Fitting a small protein against an N-acetyltransferase

A tyrosine on a loop, flanked by glycines, was the most distinctive residue of this site on an N-acetyltransferase from Candidatus Ornithospirochaeta. It offered a broad ring to lean on and a hydroxyl for hydrogen bonding. Every structure and binding outcome described here was computed, and none was measured.

Target sequence: MIIRDATEKDAAAIASIFRYYVEETAISFEYEAPTDEAMRRKIIESANHLPYLVAEENNRILGYVYAHPFSQREAYRISAEVTIYLDKDCTGKGIGKALYEELERRLSGTEVRNLYAIVMYPGYGSIEFHEKMGYKTVGKLTDCGMKFGKLWSVVYMEKKL

Starting binder, 92 residues: GKYEKAKELAAIFDEMVEAGYSSGQIYYYFSDYTLKDVEEAIKEVKAILKEDPDNEEAQEVLDFLRELKMAKLQFVTFGLDPEKDGLLQPSN

The two are predicted to dock like this:
């Protein structure tokens, strides 16, 4: 398994991973998954700013992680939101940890000092995973999203670099 | 069928949530009811709701199955083991 920068050639695989979470779960609040082309543009744009990484094994993308500015306002340039998704069929042997560790290594050369993850509440394992990665819950937004005719909550989790 | 078993499990899940059980405790308890079982049950419940959209019991079962599906996905893909990772403590 290797962790590397995503390229536009990864767009279809990344979109396919994300599409499952969009269509089959409330883990993403998106209603419609991006097209392969929309994903390709997102990867190209991100490559010029903050890391966008994939985990690859045997020419298969197992998951991805990326960071983006917490806000477009310049005062927030030291804070990034992070997003991670793993292939639904992945067996989970440290892939999420490897992705987050490499992301943090890449960010150590930037001015980013604060990481924020927005995690479904209850996290169904994701809160626990982020806690293992050194994040802690700093706020809860109760019933802040609607999907599948039901209200869902999130927590903001924070890691200081 | 998968629906009848899912109804039984939904009641247990509701009791565990009411009692303050953590996601790890819930995942551990339901480990024998696999992701495949959950997906098959969702198909059965959706078929029931297609013919009877106002069936509140079936909707509650679907809500439970979606929550259990999310737990199974996240625990498995992140490689979490409730016992090894210390996740069998109750929520407070």
């Amino acid at each position: 398994m290797i962790i590397r920068d995503a390229t536009e050639k990864d767009a279809a695989a990344i979109a396919s991973i994300f599409r499952y979470y969009v269509e089959e779960t409330a883990i993403s609040f998106e209603y419609e998954a991006p097209t392969d082309e929309a994903m390709r543009r997102k990867i190209i744009e991100s490559a010029n700013h903050l890391p966008y990484l994939v985990a690859e094994e045997n020419n298969r993308i197992l998951g991805y992680v990326y960071a983006h500015p917490f806000s477009q306002r310049e005062a927030y340039r030291i804070s990034a939101e992070v997003t991670i998704y793993l292939d639904k069929d992945c067996t989970g042997k440290g892939i999420g940890k490897a992705l987050y560790e490499e992301l943090e290594r890449r960010l150590s050369g930037t001015e980013v000092r604060n990481l924020y993850a927005i995690v479904m509440y209850p996290g169904y394992g994701s809160i626990e995973f982020h806690e293992k990665m050194g994040y802690k819950t700093v706020g809860k937004l109760t019933d802040c999203g609607m999907k599948f005719g039901k209200l869902w909550s999130v927590v903001y989790m924070e890691k200081k670099l | 069928g998968k629906y009848e078993k899912a109804k039984e499990l939904a009641a247990i899940f509701d009791e565990m949530v009411e009692a303050g059980y953590s996601s790890g405790q819930i995942y551990y308890y339901f480990s024998d009811y696999t992701l495949k079982d959950v997906e098959e049950a969702i198909k059965e419940v959706k078929a029931i709701l297609k013919e009877d959209p106002d069936n509140e019991e079936a909707q509650e079962v679907l809500d439970f199955l979606r929550e259990l599906k999310m737990a199974k996905l996240q625990f498995v893909t992140f490689g979490l083991d409730p016992e090894k990772d210390g996740l069998l403590q109750p929520s407070n």

That tyrosine was the target's Tyr124, and the binder laid its fourth helix across the site. A script chose substitutions in the binder, and each variant was built from and compared with the best design so far, called the reference.

(1) The first variant combined p.Lys2Ala with p.Phe78Leu. Lys2, in helix 1, had no lasting target contact, while Phe78, in helix 4, rested against the target's Ile84, Leu86, Ser126 and Phe129. The pair underperformed the starting design in silico by a wide margin, and no reliable bound structure emerged. Leucine may have been too small for this largely hydrophobic patch, although the change at position 2 cannot be excluded.

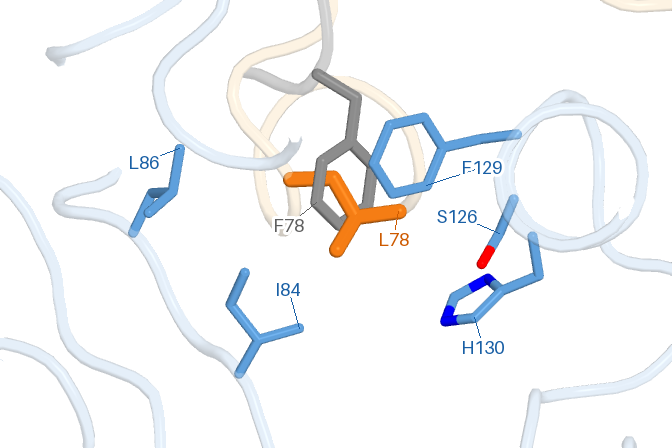
Close-up of p.Phe78Leu, with the old side chain in gray, the new one in orange and target residues including Ile84, Leu86 and Phe129 in blue. Dashes in these pictures mark polar contacts in a single prediction; the text goes by what most predictions agree on, which may be fewer bonds.

(2) Helix 4 received p.Ala71Ser, p.Leu73Phe and p.Thr77Lys together. Ala71 had touched the target's Tyr124, Leu73 its Tyr20 and Lys88, and Thr77 its Leu86 and Lys88. In silico, the variant underperformed badly, and its placement became uncertain. Extra bulk at 73 or a positive charge beside target Lys88 could have been responsible.

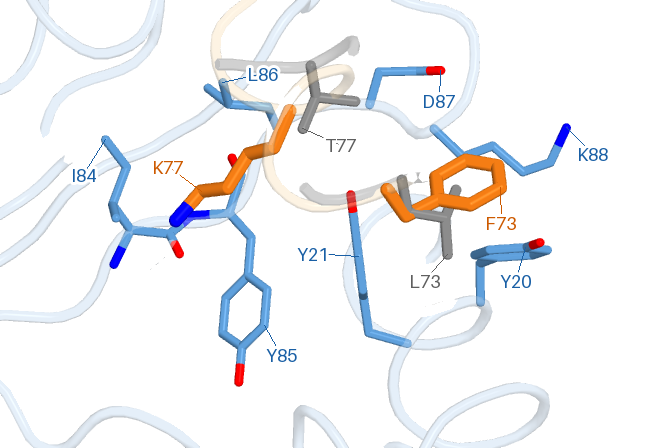
The substitutions p.Thr77Lys and p.Leu73Phe, laid onto the earlier design's pose, near target Tyr20, Leu86 and Lys88.

(3) Next came p.Thr77Asn alone, replacing the threonine that met target Leu86 and Lys88. It underperformed severely in silico, with no dependable binding geometry. Threonine's compact, branched shape probably suited this spot better than a polar amide.

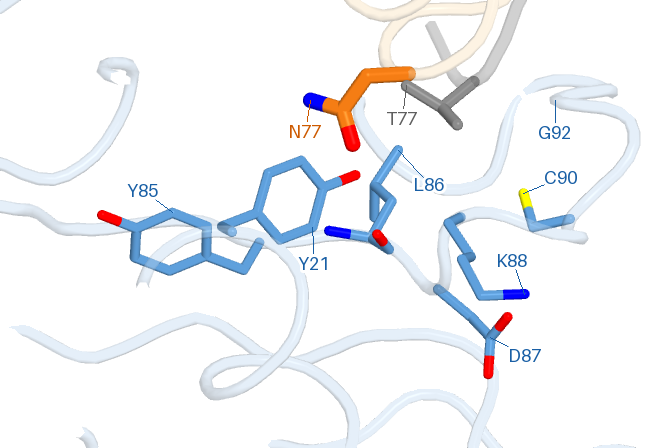
The substitution p.Thr77Asn, laid onto the earlier design's pose, near target Leu86, Asp87 and Lys88.

(4) With p.Ala71Ile, a larger side chain replaced the helix 4 methyl group lying against target Tyr124. This variant greatly outperformed the reference in silico and took its place. Ile71 met the same tyrosine, and binder Lys69 gained packing against target Tyr20. The added hydrocarbon likely covered the Tyr124 ring more fully.

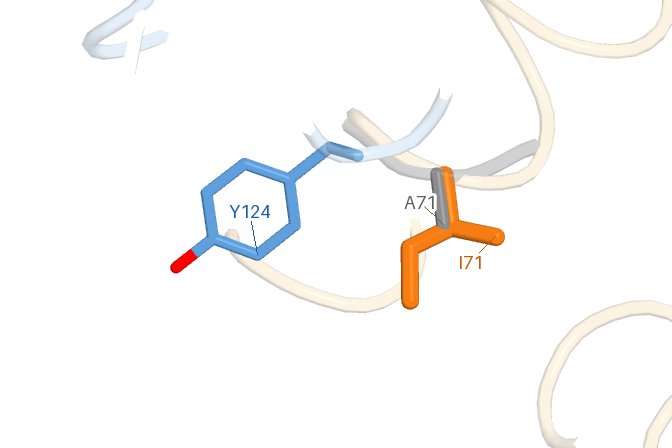
The substitution p.Ala71Ile beside target Tyr124.

(5) In the loop after helix 4, p.Leu80Lys changed a residue nestled against target Gly125 and Phe129. The variant underperformed heavily in silico. The model could not settle on a complex, plausibly because a charged group fitted poorly against this nonpolar surface.

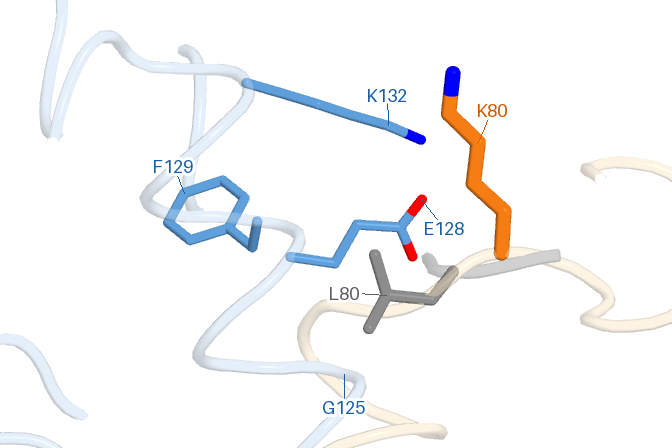
The substitution p.Leu80Lys near target Gly125, Glu128, Phe129 and Lys132.

(6) This variant paired p.Phe13Tyr with p.Lys69Leu. Phe13, in helix 1, had no persistent target contact. Lys69, in helix 4, had packed against and hydrogen-bonded to target Tyr20 and formed a salt bridge with target Glu24. The pair outperformed the reference in silico, and both were kept. Tyr13 only grazed target Tyr124, while Leu69 leaned on Glu24. In binder helix 3, Lys46 took over the bridge to Glu24 and Glu39 formed one with target Lys88, although binder Glu67 lost a hydrogen bond to Tyr124. The rearranged charge pairs may have helped, but neither substitution was tested alone.

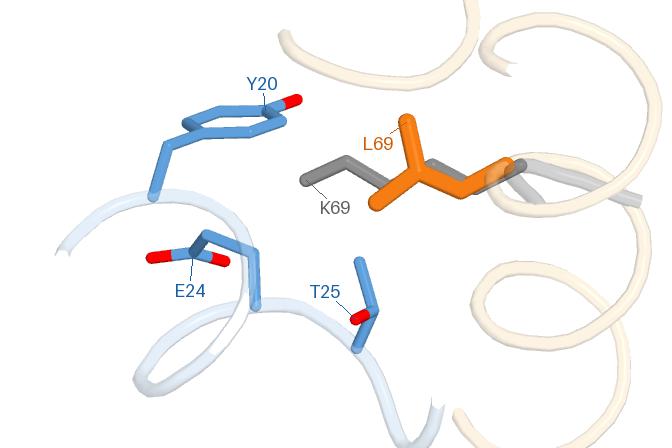
The substitution p.Lys69Leu near target Tyr20, Glu24 and Thr25.

(7) Neighbors in helix 4 changed through p.Gln74Ser and p.Phe75Gln. Gln74 had hydrogen-bonded to the target backbone at Gly123 and Tyr124 and packed against Ile27 and the stretch from Tyr124 to Ser126. Phe75 had covered target Gly125. The result was a variant that underperformed sharply in silico. Ser74 merely touched Tyr124, whose backbone now bonded to Gln75, and binder Phe78 lost contact with target Leu86. Serine may have been too short to anchor the loop, though removing the ring at 75 could also have mattered.

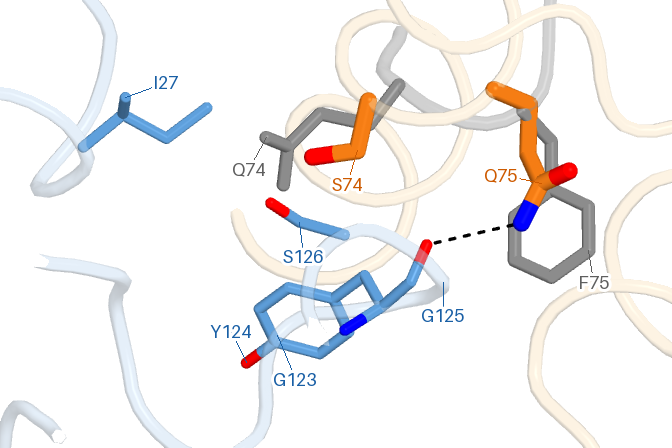
The substitutions p.Gln74Ser and p.Phe75Gln beside target Ile27 and the stretch from Gly123 to Ser126.

(8) Near the end of helix 4, p.Val76Asp accompanied p.Thr77Lys. Val76 had touched target Thr91, and Thr77 target Leu86 and Lys88. Together they underperformed in silico. Asp76 kept Thr91 and made a backbone hydrogen bond with target Gly92, but Lys77 retained only Leu86, and binder Gln74 lost its bond to target Gly123. Lysine may have been a poor neighbor for Lys88, though its effect was not isolated.

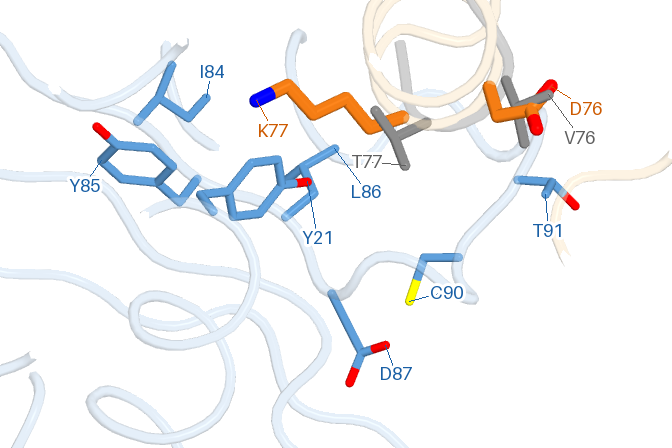
The substitutions p.Thr77Lys and p.Val76Asp near target Leu86, Asp87 and Thr91.

(9) The single substitution p.Gln74Asn shortened the amide that bonded to the backbone of target Gly123 and Tyr124. It performed about as well as the reference in silico and was not retained. Asn74 preserved those hydrogen bonds while giving up target Ile27 and Ser126, suggesting that the amide mattered more than the extra length.

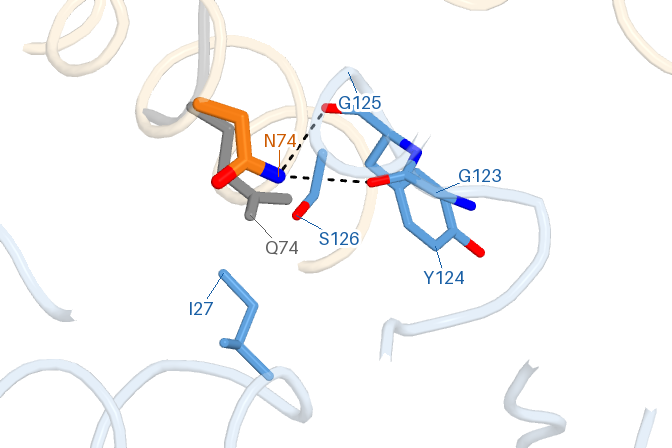
The substitution p.Gln74Asn near target Ile27, Gly123 and Tyr124.

(10) In helix 3, p.Leu35Phe replaced a leucine that just brushed target Lys88. In silico it roughly matched the reference, which stayed in place. Phe35 and binder Leu69 now packed against target Tyr20, but these contacts brought no evident predicted benefit.

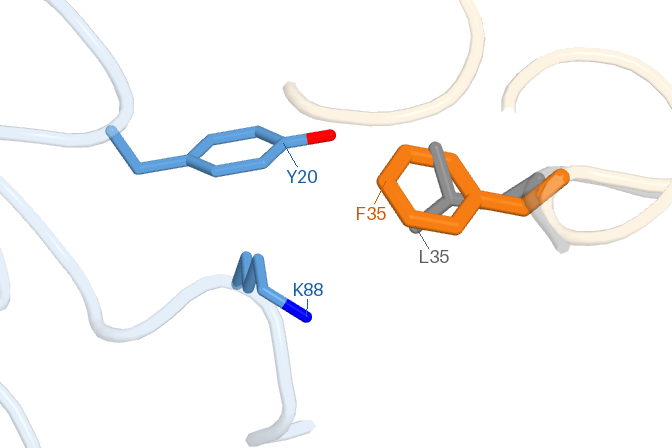
The substitution p.Leu35Phe near target Tyr20 and Lys88.

(11) Here p.Glu39Ala, p.Val76Lys and p.Phe78Arg came together. Glu39 had hydrogen-bonded to target Tyr20 and paired with Lys88, Val76 had touched Thr91, and Phe78 had occupied the patch formed by Ile84, Leu86, Ser126 and Phe129. The combination underperformed drastically in silico and gave no trustworthy bound arrangement. Placing arginine in a hydrophobic patch was a likely cause, but the lost glutamate and added lysine may have contributed.

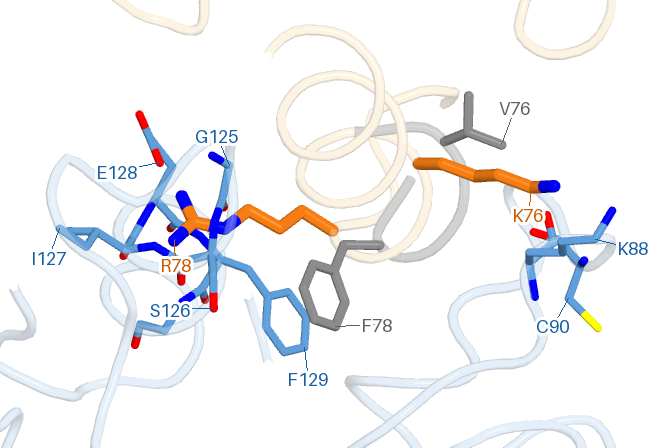
The substitutions p.Phe78Arg and p.Val76Lys, laid onto the earlier design's pose, near target Lys88, Ser126 and Phe129.

(12) With p.Arg66Phe, an aromatic ring replaced the helix 4 arginine lying along target Phe148. The variant underperformed in silico. Phe66 kept that contact and added target Thr25, Ala26 and Trp152, yet binder Gln74 lost its hydrogen bonds to the Gly123 and Tyr124 backbone. The ring may have nudged the helix, gaining local packing at the expense of a more valuable anchor.

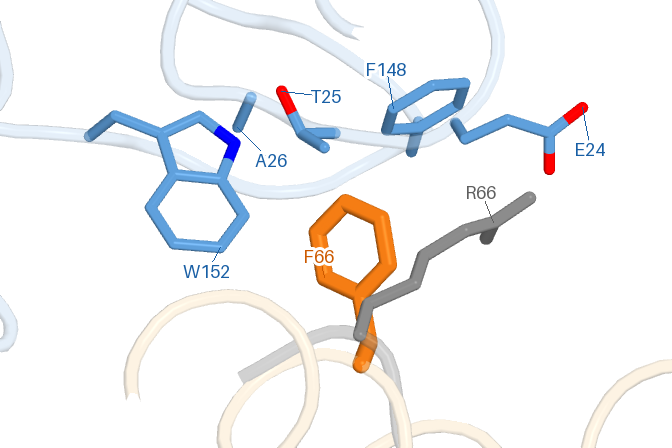
The substitution p.Arg66Phe near target Thr25, Ala26, Phe148 and Trp152.

(13) This variant carried p.Ile42Leu, p.Leu69Ala and p.Phe75Trp. Ile42, in helix 3, had lightly touched target Glu24, Leu69 had packed against it, and Phe75 had rested on target Gly125. A large drop followed, with the variant underperforming in silico. Leu42 had no stable contact, and Ala69 only skimmed target Tyr20. Trp75 stayed on Gly125 and bonded to the Tyr124 backbone, while binder Gln74 lost its bond to Gly123. Reduced packing at 69 and crowding at 75 were both plausible causes.

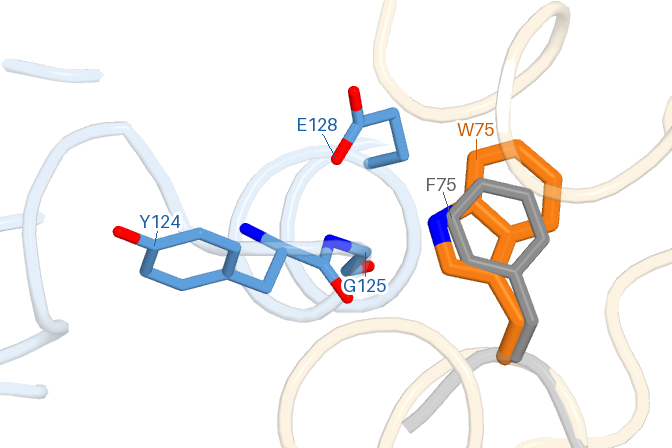
The substitution p.Phe75Trp near target Tyr124, Gly125 and Glu128.

(14) Along helix 4, p.Glu67Arg and p.Val76Glu joined p.Gln74Asn. Glu67 had packed against target Tyr124, Val76 had touched Thr91, and Gln74 had bonded to the Gly123 and Tyr124 backbone. The set outperformed the reference in silico and was carried forward whole. Arg67 hydrogen-bonded to Tyr124 and packed against both it and target Trp152. Asn74 kept the backbone bonds, Glu76 kept Thr91 and added a backbone bond with target Gly92, and binder Glu60 formed a salt bridge with target Lys150. Since Asn74 alone had changed little, the gain probably involved position 67, position 76 or the combination.

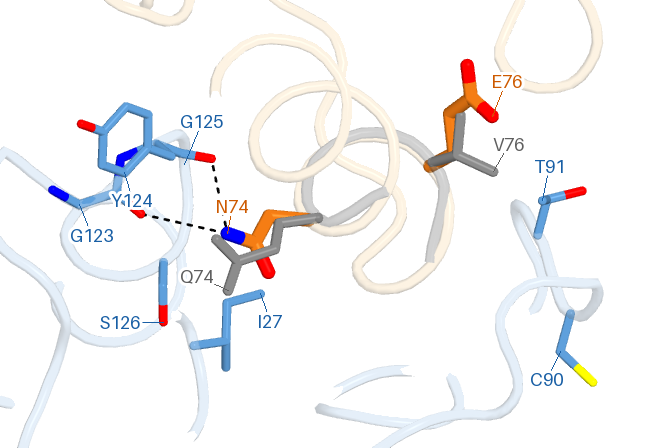
The substitutions p.Gln74Asn and p.Val76Glu near target Thr91, Gly123 and Tyr124.

(15) The substitution p.Val17Lys, at a helix 1 position without regular target contact, came with p.Arg67Glu, which removed the arginine engaging target Tyr124 and Trp152. The variant was about level with the reference in silico and was set aside. Lys17 remained uninvolved, Glu67 only packed against Tyr124, and the bridge from binder Glu60 to target Lys150 disappeared. Binder Met70 gained contact with target Met120. Arginine at 67 therefore seemed dispensable, unless Lys17 masked its loss.

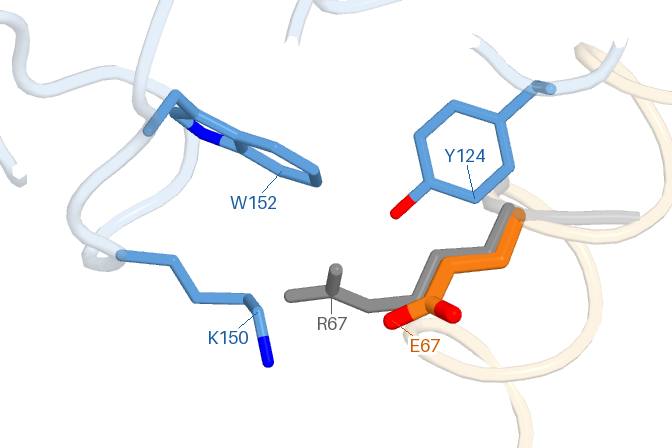
The substitution p.Arg67Glu near target Tyr124, Lys150 and Trp152.

(16) Tried alone, p.Phe75Trp enlarged the ring over target Gly125. It underperformed the reference in silico. Trp75 kept that contact, and Ser23, in binder helix 2, gained hydrogen bonds to target Glu128 and the Gly125 backbone. These contacts did not explain the decline, though the larger ring may have fitted less comfortably.

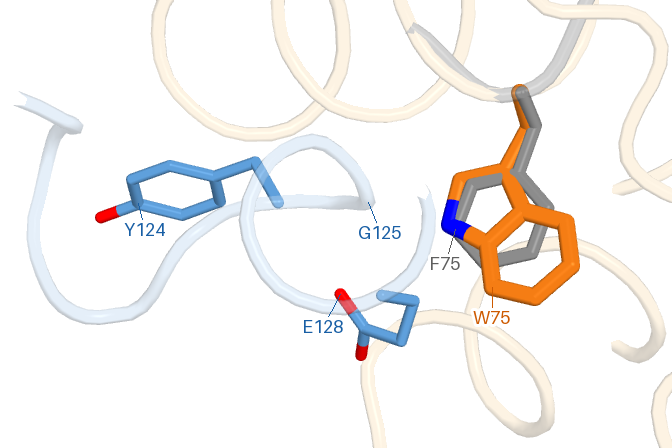
The substitution p.Phe75Trp beside target Tyr124, Gly125 and Glu128.

(17) In helix 4, p.Arg67Leu was combined with p.Thr77Trp. Arg67 had engaged target Tyr124 and Trp152, and Thr77 target Leu86 and Lys88. In silico, this pair underperformed by a long way. Leu67 kept the packing but not the hydrogen bond. Trp77 added target Tyr21 and a bond to the Asp87 backbone, while binder Phe78 lost target Ile84, Met70 lost Thr25 and Glu60 lost Lys150. The bulky indole may have displaced the helix, though Leu67 could have shared the blame.

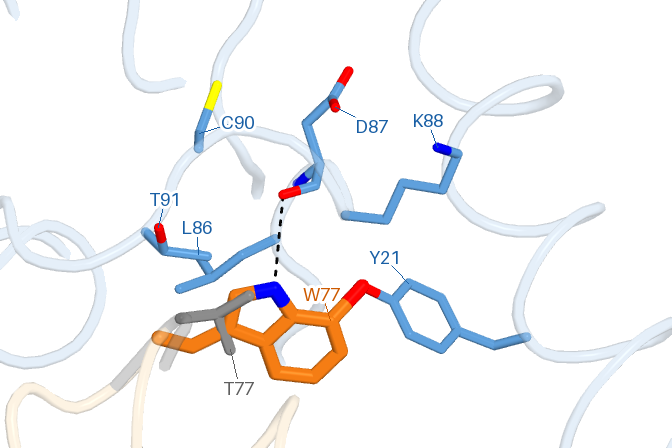
The substitution p.Thr77Trp near target Tyr21, Leu86, Asp87 and Lys88.

The best design overall was variant 14, which far outperformed the start in silico and had a confidently predicted interface. It carried p.Phe13Tyr, p.Glu67Arg, p.Lys69Leu, p.Ala71Ile, p.Gln74Asn and p.Val76Glu.

Final binder: GKYEKAKELAAIYDEMVEAGYSSGQIYYYFSDYTLKDVEEAIKEVKAILKEDPDNEEAQEVLDFLRRLLMIKLNFETFGLDPEKDGLLQPSN

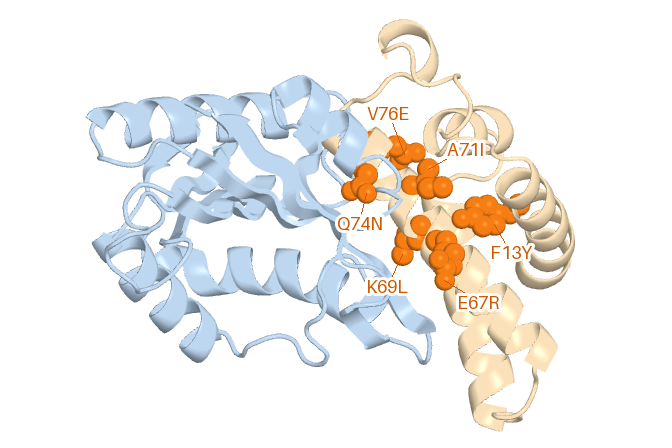
The whole final complex, with the target in pale blue, the binder in pale orange and side chains that differ from the start as orange spheres.

For this target, the predictions favored a binder helix with hydrophobic side chains around target Tyr124. Isoleucine at binder position 71 gave the only isolated gain, while Met70, never varied, spanned the target's Thr25 to Ile27, Tyr124 and Trp152. An amide at 74, either glutamine or asparagine, suited the target's loop backbone. The predictions also favored keeping Phe75 over target Gly125, compact Thr77 against Leu86 and Lys88, and Phe78 and Leu80 against the Phe129 patch. Leu69 and Glu76 belonged to improved combinations without earning individual credit, and position 67 appeared to accept either charge. Binder Glu39, Lys46, Glu60 and Asp85 supplied surrounding salt bridges to target Lys88, Glu24, Lys150 and Lys132, respectively.

The predictions argued against lysine at 80, asparagine at 77, phenylalanine at 66 and tryptophan at 75, each tested alone. Every other replacement at 77 or 78 also fared poorly, though only in combinations. Extra contacts were no guarantee of better predicted binding, particularly when a larger side chain came with lost contacts elsewhere along the helix.